An arginine on a helix, with lysines and other arginines in the neighbouring turns, marks the middle of this site on large ribosomal subunit protein uL29 from Chloroflexota. The binder was an antibody Fv.

Target sequence: MRVHDVRELNDDQLREELTKAYREYQNLRFRMTTNQLPDTNQPKLVRKSIARLKTIMRERGLDQ

Starting Fv: VH: EVQLVQSGAEVKKPGESLKISCKGSGYTSDIYYLGWVRQMPGKGLEWMGLISSVDGETEYSPSFQGQVTISADKSITTAYLQWSSLKASDTAMYYCARADISMTDTFDSWGQGTLVTVSS VL: DIVMTQTPLSSPVTLGQPASISCRSSQSLVDSDGDTGLSWLQQRPGQPPRLLIYEASSRASGVPDRFSGSGAGTDFTLKISRVEAEDVGVYYCMQSFNSPETFGGGTKVEIK

In silico complex, binder last:
Amino acid sequence: MRVHDVRELNDDQLREELTKAYREYQNLRFRMTTNQLPDTNQPKLVRKSIARLKTIMRERGLDQ
Amino acid sequence: EVQLVQSGAEVKKPGESLKISCKGSGYTSDIYYLGWVRQMPGKGLEWMGLISSVDGETEYSPSFQGQVTISADKSITTAYLQWSSLKASDTAMYYCARADISMTDTFDSWGQGTLVTVSS
Amino acid sequence: DIVMTQTPLSSPVTLGQPASISCRSSQSLVDSDGDTGLSWLQQRPGQPPRLLIYEASSRASGVPDRFSGSGAGTDFTLKISRVEAEDVGVYYCMQSFNSPETFGGGTKVEIK
Repeated sequence: MRVHDVRELNDDQLREELTKAYREYQNLRFRMTTNQLPDTNQPKLVRKSIARLKTIMRERGLDQ
Repeated sequence: EVQLVQSGAEVKKPGESLKISCKGSGYTSDIYYLGWVRQMPGKGLEWMGLISSVDGETEYSPSFQGQVTISADKSITTAYLQWSSLKASDTAMYYCARADISMTDTFDSWGQGTLVTVSS
Repeated sequence: DIVMTQTPLSSPVTLGQPASISCRSSQSLVDSDGDTGLSWLQQRPGQPPRLLIYEASSRASGVPDRFSGSGAGTDFTLKISRVEAEDVGVYYCMQSFNSPETFGGGTKVEIK
């Protein structure tokens, strides 16, 4: 998710997107340990989205 | 400000083990990776691998898979690079670097380097 | 593995004159979010690498505006508008799009 798209999210949307991103990351980790992940770039993209969401949440004082 | 301080230079013999360290401070993000980069004397930069702050998972360049071990402490603020049996061809400068995934998504902070000399 | 090809190998430059360094990747570095996984590093003699440019064109903190990056897809350029003595060193492009991450072979900038 691009940074400017993240900045357009309201506080509830930020929390929802972060939850979805962590869930997707957990799914990718499971598929990697079972050798089922076809695209090696996917975990990096999800980590990037998580980092961006957390950065904006800190800027807004939402740190939870 | 992020700072990465590496352990001191090492002079070793072939067959010896070695573990070098990179201690970070001044982190403003908890989502980053710590990587290791080799520079052989007079040569360019080679990406060796990294460890992720999210889950402690490691990634290795195929050239270094099985040749070294990347690890970290529990908080993933100190990274380690480890050889079980050094070779003369391991003589190089080793840099650690940190990538802030939310900002640059590349190595934006670098350690001072650890010179490893392996000679018989 | 993504191959990163830099030209020239060496760039001797008169003080105050521009320098231009090219980097070409073997495949596109644009991800599904539209970000470009291309950065430029500077390594001064005897020093660790230092980030100059990330995302093809964004200057890192503390980097003078005489450094600029451009390009998209597979062709990238680093420009130094007026070379200063402190700019002597080796410049590397690096891709962080795919694992393993890879570097160009380096371009030595020196004063003639």

All structures and binding effects here were predicted by a model, so experiments might show something different. Binder residues carry H: for the heavy chain or L: for the light chain, and target residues have no prefix. Numbering runs sequentially along each chain and follows no antibody scheme. Each variant was built on, and compared with, the best design so far, called the reference. The first reference was the starting Fv, which could not be placed on the target with confidence.

H:S52K/L:D33P ranked worse than the start. It put a long, positive side chain in place of a small serine in CDR-H2 and exchanged an acid in CDR-L1 for proline, which restricts the backbone. Neither design had a reliable pose, so contacts could not explain the result. Both substitutions made the binder more positive, which may have been unhelpful against such a basic surface.

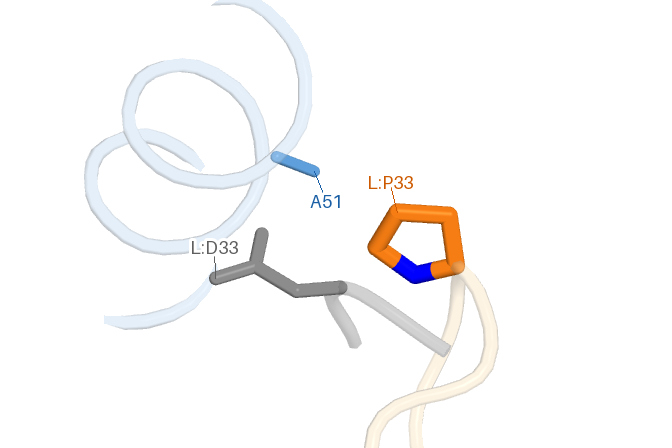
L:D33P near target A51, with the old binder laid onto the new pose, the old side chain in gray, the new one in orange and target residues in blue. Throughout, dashed lines are the polar contacts of just the one model drawn; the text counts only contacts that most of the models share.

For H:E59D/L:S96I, the predicted effect was negative. The CDR-H2 acid kept its charge but lost a methylene of reach, while a small polar residue in CDR-L3 became branched and hydrophobic. The pose remained uncertain, and the cost could not be assigned to either substitution.

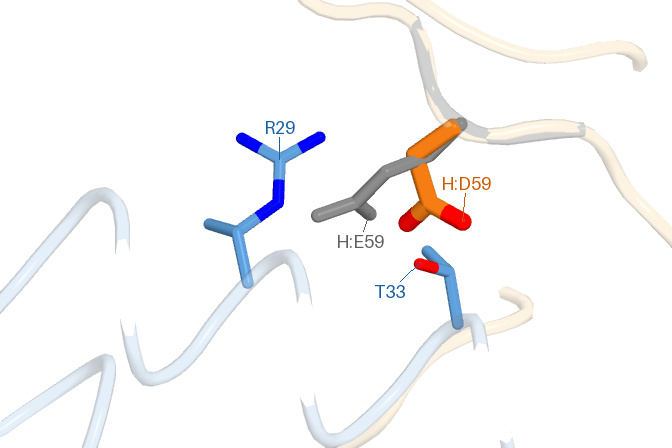
H:E59D with target R29 and T33, the old binder superimposed on the new pose.

L:D31I, tried alone, gave a poorer predicted binder. Again there was no trustworthy geometry to inspect, but this time the loss belonged to a single CDR-L1 position. A reasonable inference was that a carboxylate suited the positively charged target better than a hydrocarbon side chain did.

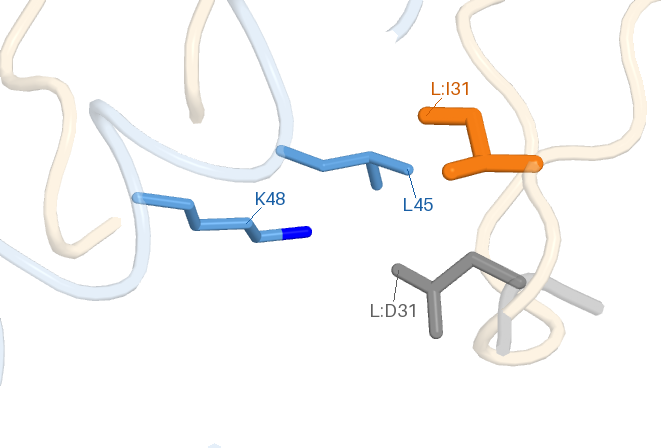
L:D31I with target L45 and K48.

With H:D55F/L:E101Y, the modelled interaction got weaker. Acids in CDR-H2 and CDR-L3 both became aromatic. Rings often supply useful buried surface in antibody interfaces, but here they came at the price of negative charge and produced no dependable pose. The starting Fv remained the reference.

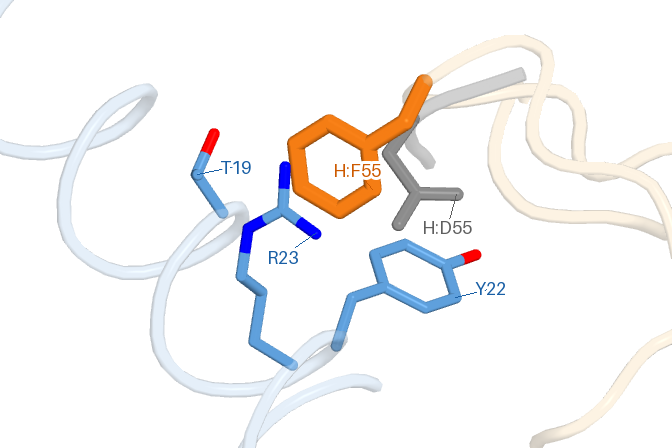
H:D55F with target T19, Y22 and R23, the old binder overlaid on the new pose.

H:S102A/L:N98K ranked better, and the Fv now took up a pose clear enough to read. In CDR-H3, H:A102 rested against A51 and R52, and its backbone formed a hydrogen bond with R52. In CDR-L3, L:K98 made no consistent contact with the target.

A small nonpolar side chain plausibly fitted well against the methyl of A51 and the aliphatic stem of R52. That made the alanine the easier substitution to rationalize, but the two arrived together and neither could take sole credit. Both were carried forward in the new reference.

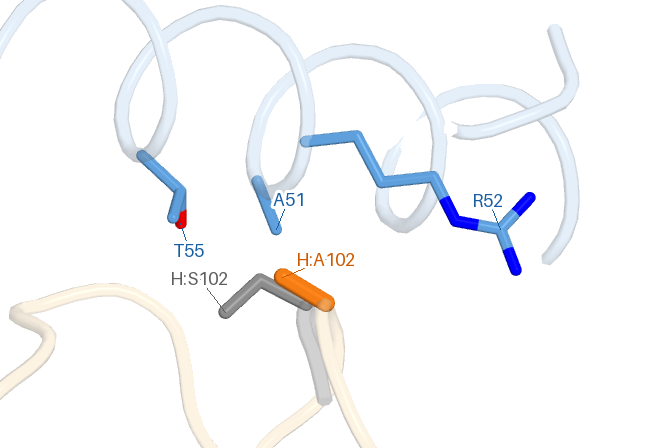
H:S102A with target A51, R52 and T55.

The modelled interface deteriorated sharply with H:A102K/L:S32N. In the reference, H:A102 lay against A51 and R52, whereas L:S32 in CDR-L1 only grazed L45. After the substitutions, the Fv could no longer be placed reliably. Lysine at H:102 would have brought bulk and positive charge right beside R52, making it the likelier cause, although the asparagine was not tested separately.

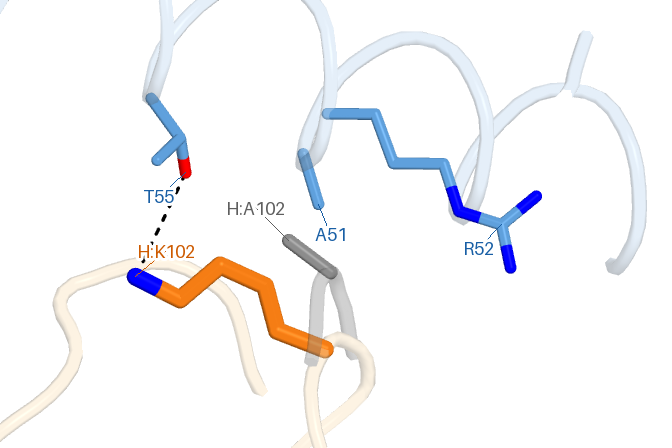
H:A102K with target A51, R52 and T55.

H:D30G/L:G34L was a far poorer predicted binder. The original residues made only glancing contact, H:D30 in CDR-H1 with R58 and L:G34 in CDR-L1 with R2, yet the variant lost its defined pose. Such light contacts did not account for so large a drop. Loop shape may have mattered, since glycine allows backbone angles that leucine disfavors, and a new glycine can loosen a loop. Removing an acid near R58 could also have contributed.

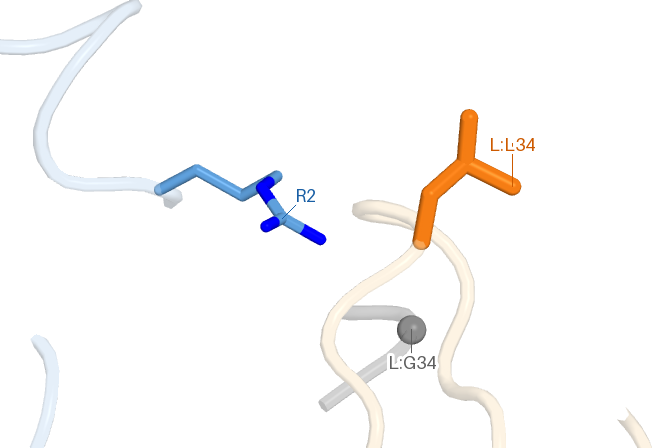
L:G34L with target R2.

L:F97L left the ranking essentially unchanged. The CDR-L3 phenylalanine had leaned on N41, while the smaller leucine only brushed N41 and K44. Apparently the ring's packing was worth little in this setting, and another hydrophobic residue could stand in for it. The reference kept L:F97.

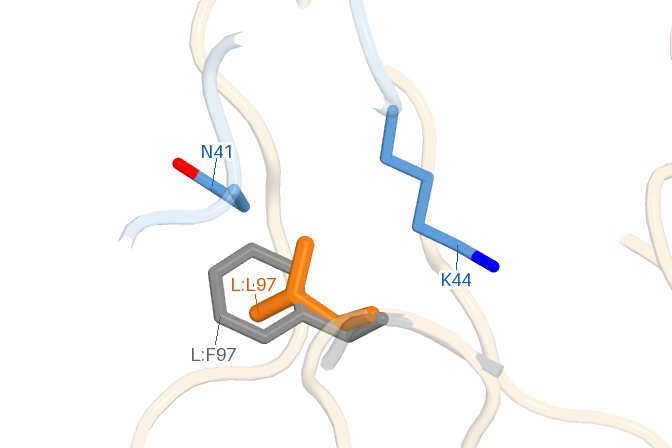
L:F97L with target N41 and K44.

H:Y33D made the modelled interaction stronger. The CDR-H1 tyrosine had lain against R47, the arginine at the centre of the site, and hydrogen-bonded to it. Aspartate formed a salt bridge with it instead. A carboxylate complements a guanidinium group in both charge and hydrogen-bond geometry, which probably outweighed the loss of the ring.

Contacts also shifted elsewhere. H:I101 settled against R47, and L:D33 gained packing and a salt bridge with K48. Meanwhile H:A102 lost its packing against A51 and R52, and H:D105 its packing against K48. The gain belonged to this substitution, though some of it may have come through that rearrangement. H:D33 became part of the reference.

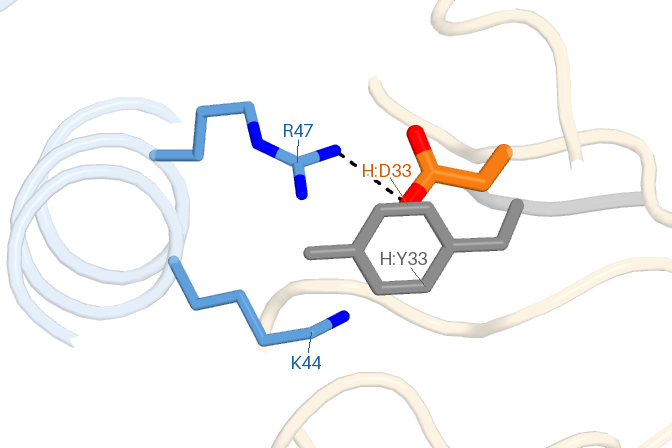
H:Y33D with target K44 and R47.

The predicted effect of L:D35S was negative. This CDR-L1 aspartate had formed salt bridges with K48 and R52, and serine managed only a hydrogen bond to K48. Also lost were the L:D31 salt bridge with K48, the L:D33 hydrogen bond to the backbone of M1, and the bond from the H:A102 backbone to R52.

New contacts in CDR-H1, from H:D30 to K54 and R58 and from H:I31 to I50, did not compensate. A neutral hydroxyl seemed unable to replace a charge shared between neighbouring basic residues, so L:D35 stayed.

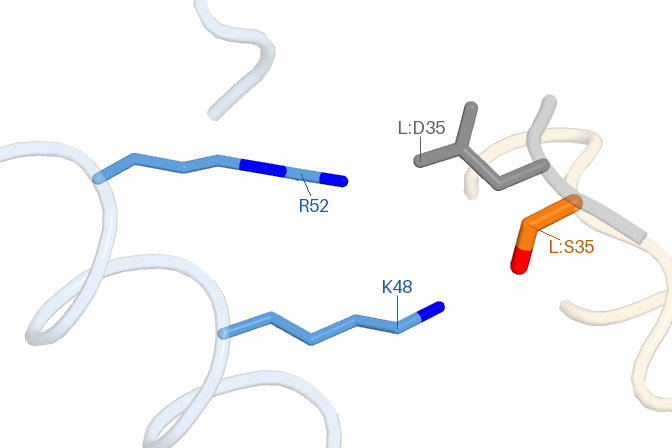
L:D35S with target K48 and R52.

H:V54F/L:F97L ranked worse than the reference. In CDR-H2, valine had fitted against Y25 and R47, and phenylalanine kept those partners while also reaching Y22 and I50. At L:97, packing against N41 gave way to a backbone hydrogen bond with K44. Elsewhere, H:I31 met I50 and L:E55 paired with R52, but L:D33 lost its salt bridge to R52 and L:E101 no longer rested on K44.

Because L:F97L had been neutral on an earlier reference, suspicion fell mainly on the larger ring, which may have nudged the Fv out of its preferred fit. Touching more of the target was not enough to improve the prediction, and neither substitution was kept.

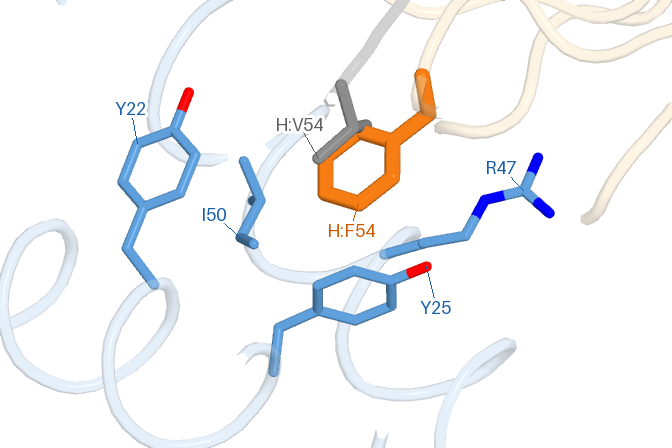
H:V54F with target Y22, Y25, R47 and I50.

With H:D30E/H:S53P, the modelled interface improved. Aspartate at H:30 had formed a salt bridge with K54, and the longer glutamate engaged both K54 and R58, although the H:T28 backbone gave up its hydrogen bond to R58. Position H:53 in CDR-H2 had no persistent target contact as either serine or proline.

The extra methylene plausibly let the acid span basic residues a helical turn apart, while proline may have stiffened its own loop. Their contributions were not separated, and both entered the reference.

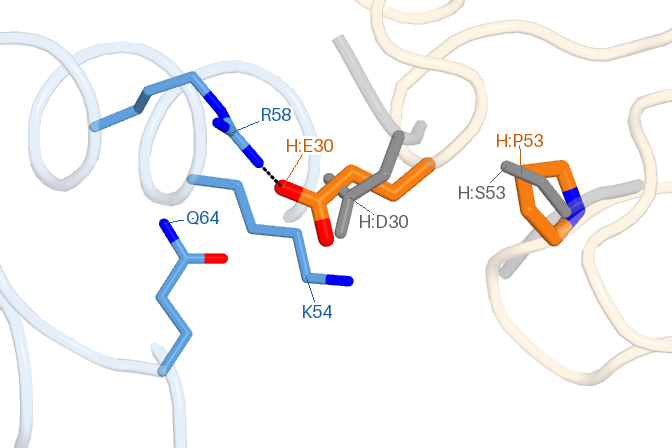
H:D30E/H:S53P with target K54, R58 and Q64.

L:K98Q ranked about level with the reference. By this stage the lysine lay along the target loop at D39 and T40, touched N41, and formed a salt bridge with D39. Glutamine kept the contacts with T40 and N41 but let go of D39. That salt bridge therefore seemed to add little, perhaps because an ion pair at the rim competes with water. The lysine was retained.

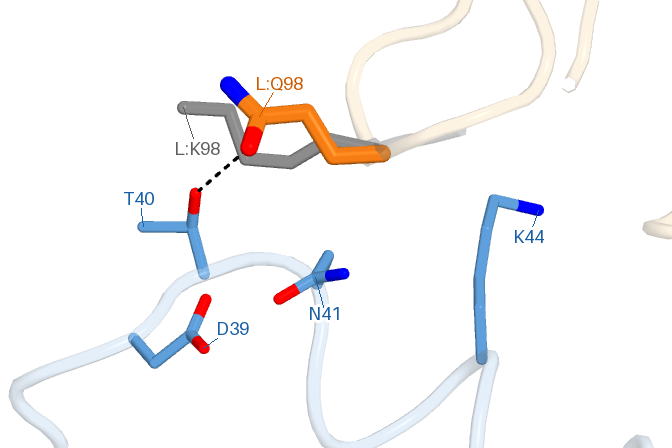
L:K98Q with target D39, T40, N41 and K44.

H:E30L/H:I31P weakened the modelled interaction. Leucine still touched K54 but could not reproduce the glutamate's salt bridges to K54 and R58. Next door, isoleucine had covered A51 and K54, whereas proline reached only A51. CDR-H1 thus lost both charge pairing and packing, and either could have explained the decline. The reference stood.

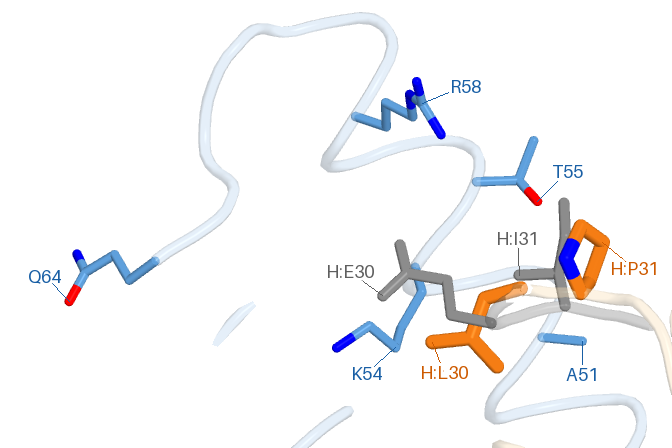
H:E30L/H:I31P with target A51, K54, T55, R58 and Q64.

H:D55T/H:A102S produced a poorer predicted binder. In CDR-H2, the aspartate had rested on Y25 and formed a salt bridge with R29. Threonine touched Y25 and R47 but lost that bridge. Nearby, H:E57 gained a hydrogen bond to Y25, while H:V54 slipped off it.

The return to serine at H:102 preserved the backbone hydrogen bond to R52. The visible damage thus centred on H:55, though a cost from the serine could not be excluded. Neither substitution was carried forward.

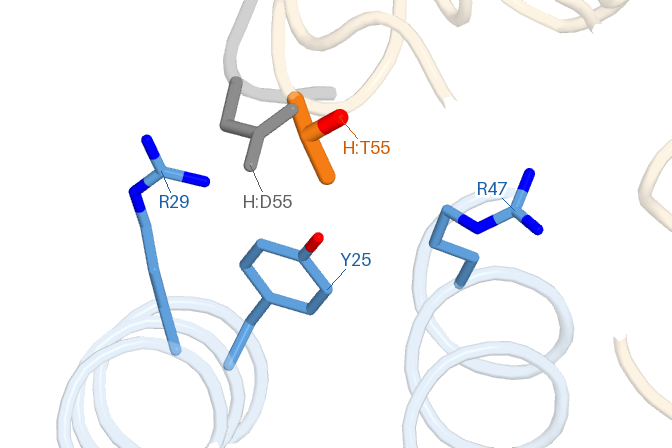
H:D55T with target Y25, R29 and R47.

The best design overall was the reference established by H:D30E/H:S53P. It carried H:D30E/H:Y33D/H:S53P/H:S102A/L:N98K relative to the start, ranked far better than the start, and had a confidently predicted interface.

Final Fv: VH: EVQLVQSGAEVKKPGESLKISCKGSGYTSEIYDLGWVRQMPGKGLEWMGLISPVDGETEYSPSFQGQVTISADKSITTAYLQWSSLKASDTAMYYCARADIAMTDTFDSWGQGTLVTVSS VL: DIVMTQTPLSSPVTLGQPASISCRSSQSLVDSDGDTGLSWLQQRPGQPPRLLIYEASSRASGVPDRFSGSGAGTDFTLKISRVEAEDVGVYYCMQSFKSPETFGGGTKVEIK

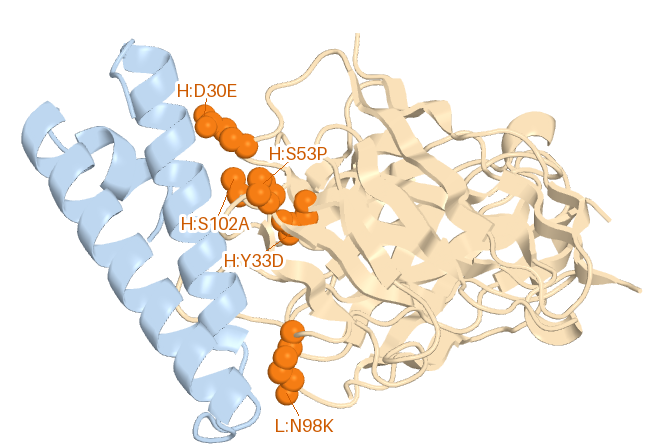
The whole final complex, with the target in pale blue, the binder in pale orange and the side chains that differ from the start as orange spheres.

Above all, the predictions favored acids placed to meet the target's helical lysines and arginines. In the final model, H:D33, H:E59 and H:D105 surrounded R47, with H:D55 and H:E59 pairing with R29, and H:D105 and L:E101 with K44. In CDR-L1, L:D31, L:D33 and L:D35 gathered around K48, the latter two also reaching R52. Further along the helix, H:E30 spanned K54 and R58. The evidence was cleanest for aspartate at H:33, L:31 and L:35, each tested by a single substitution. Support for the other acids came from paired substitutions or from contacts alone.

Between the charges, the favored design used aliphatic side chains: H:I31 and H:I101 against A51, H:V54 against Y25, R47 and I50, and a small alanine at H:102 whose backbone bonded to R52. Positions L:97 and L:98 were more forgiving, accepting leucine and glutamine respectively. The predictions argued against neutralizing the interface acids and, less certainly because those substitutions came in pairs, against lysine at H:102, a bulky ring at H:54 or replacing the glycine at L:34.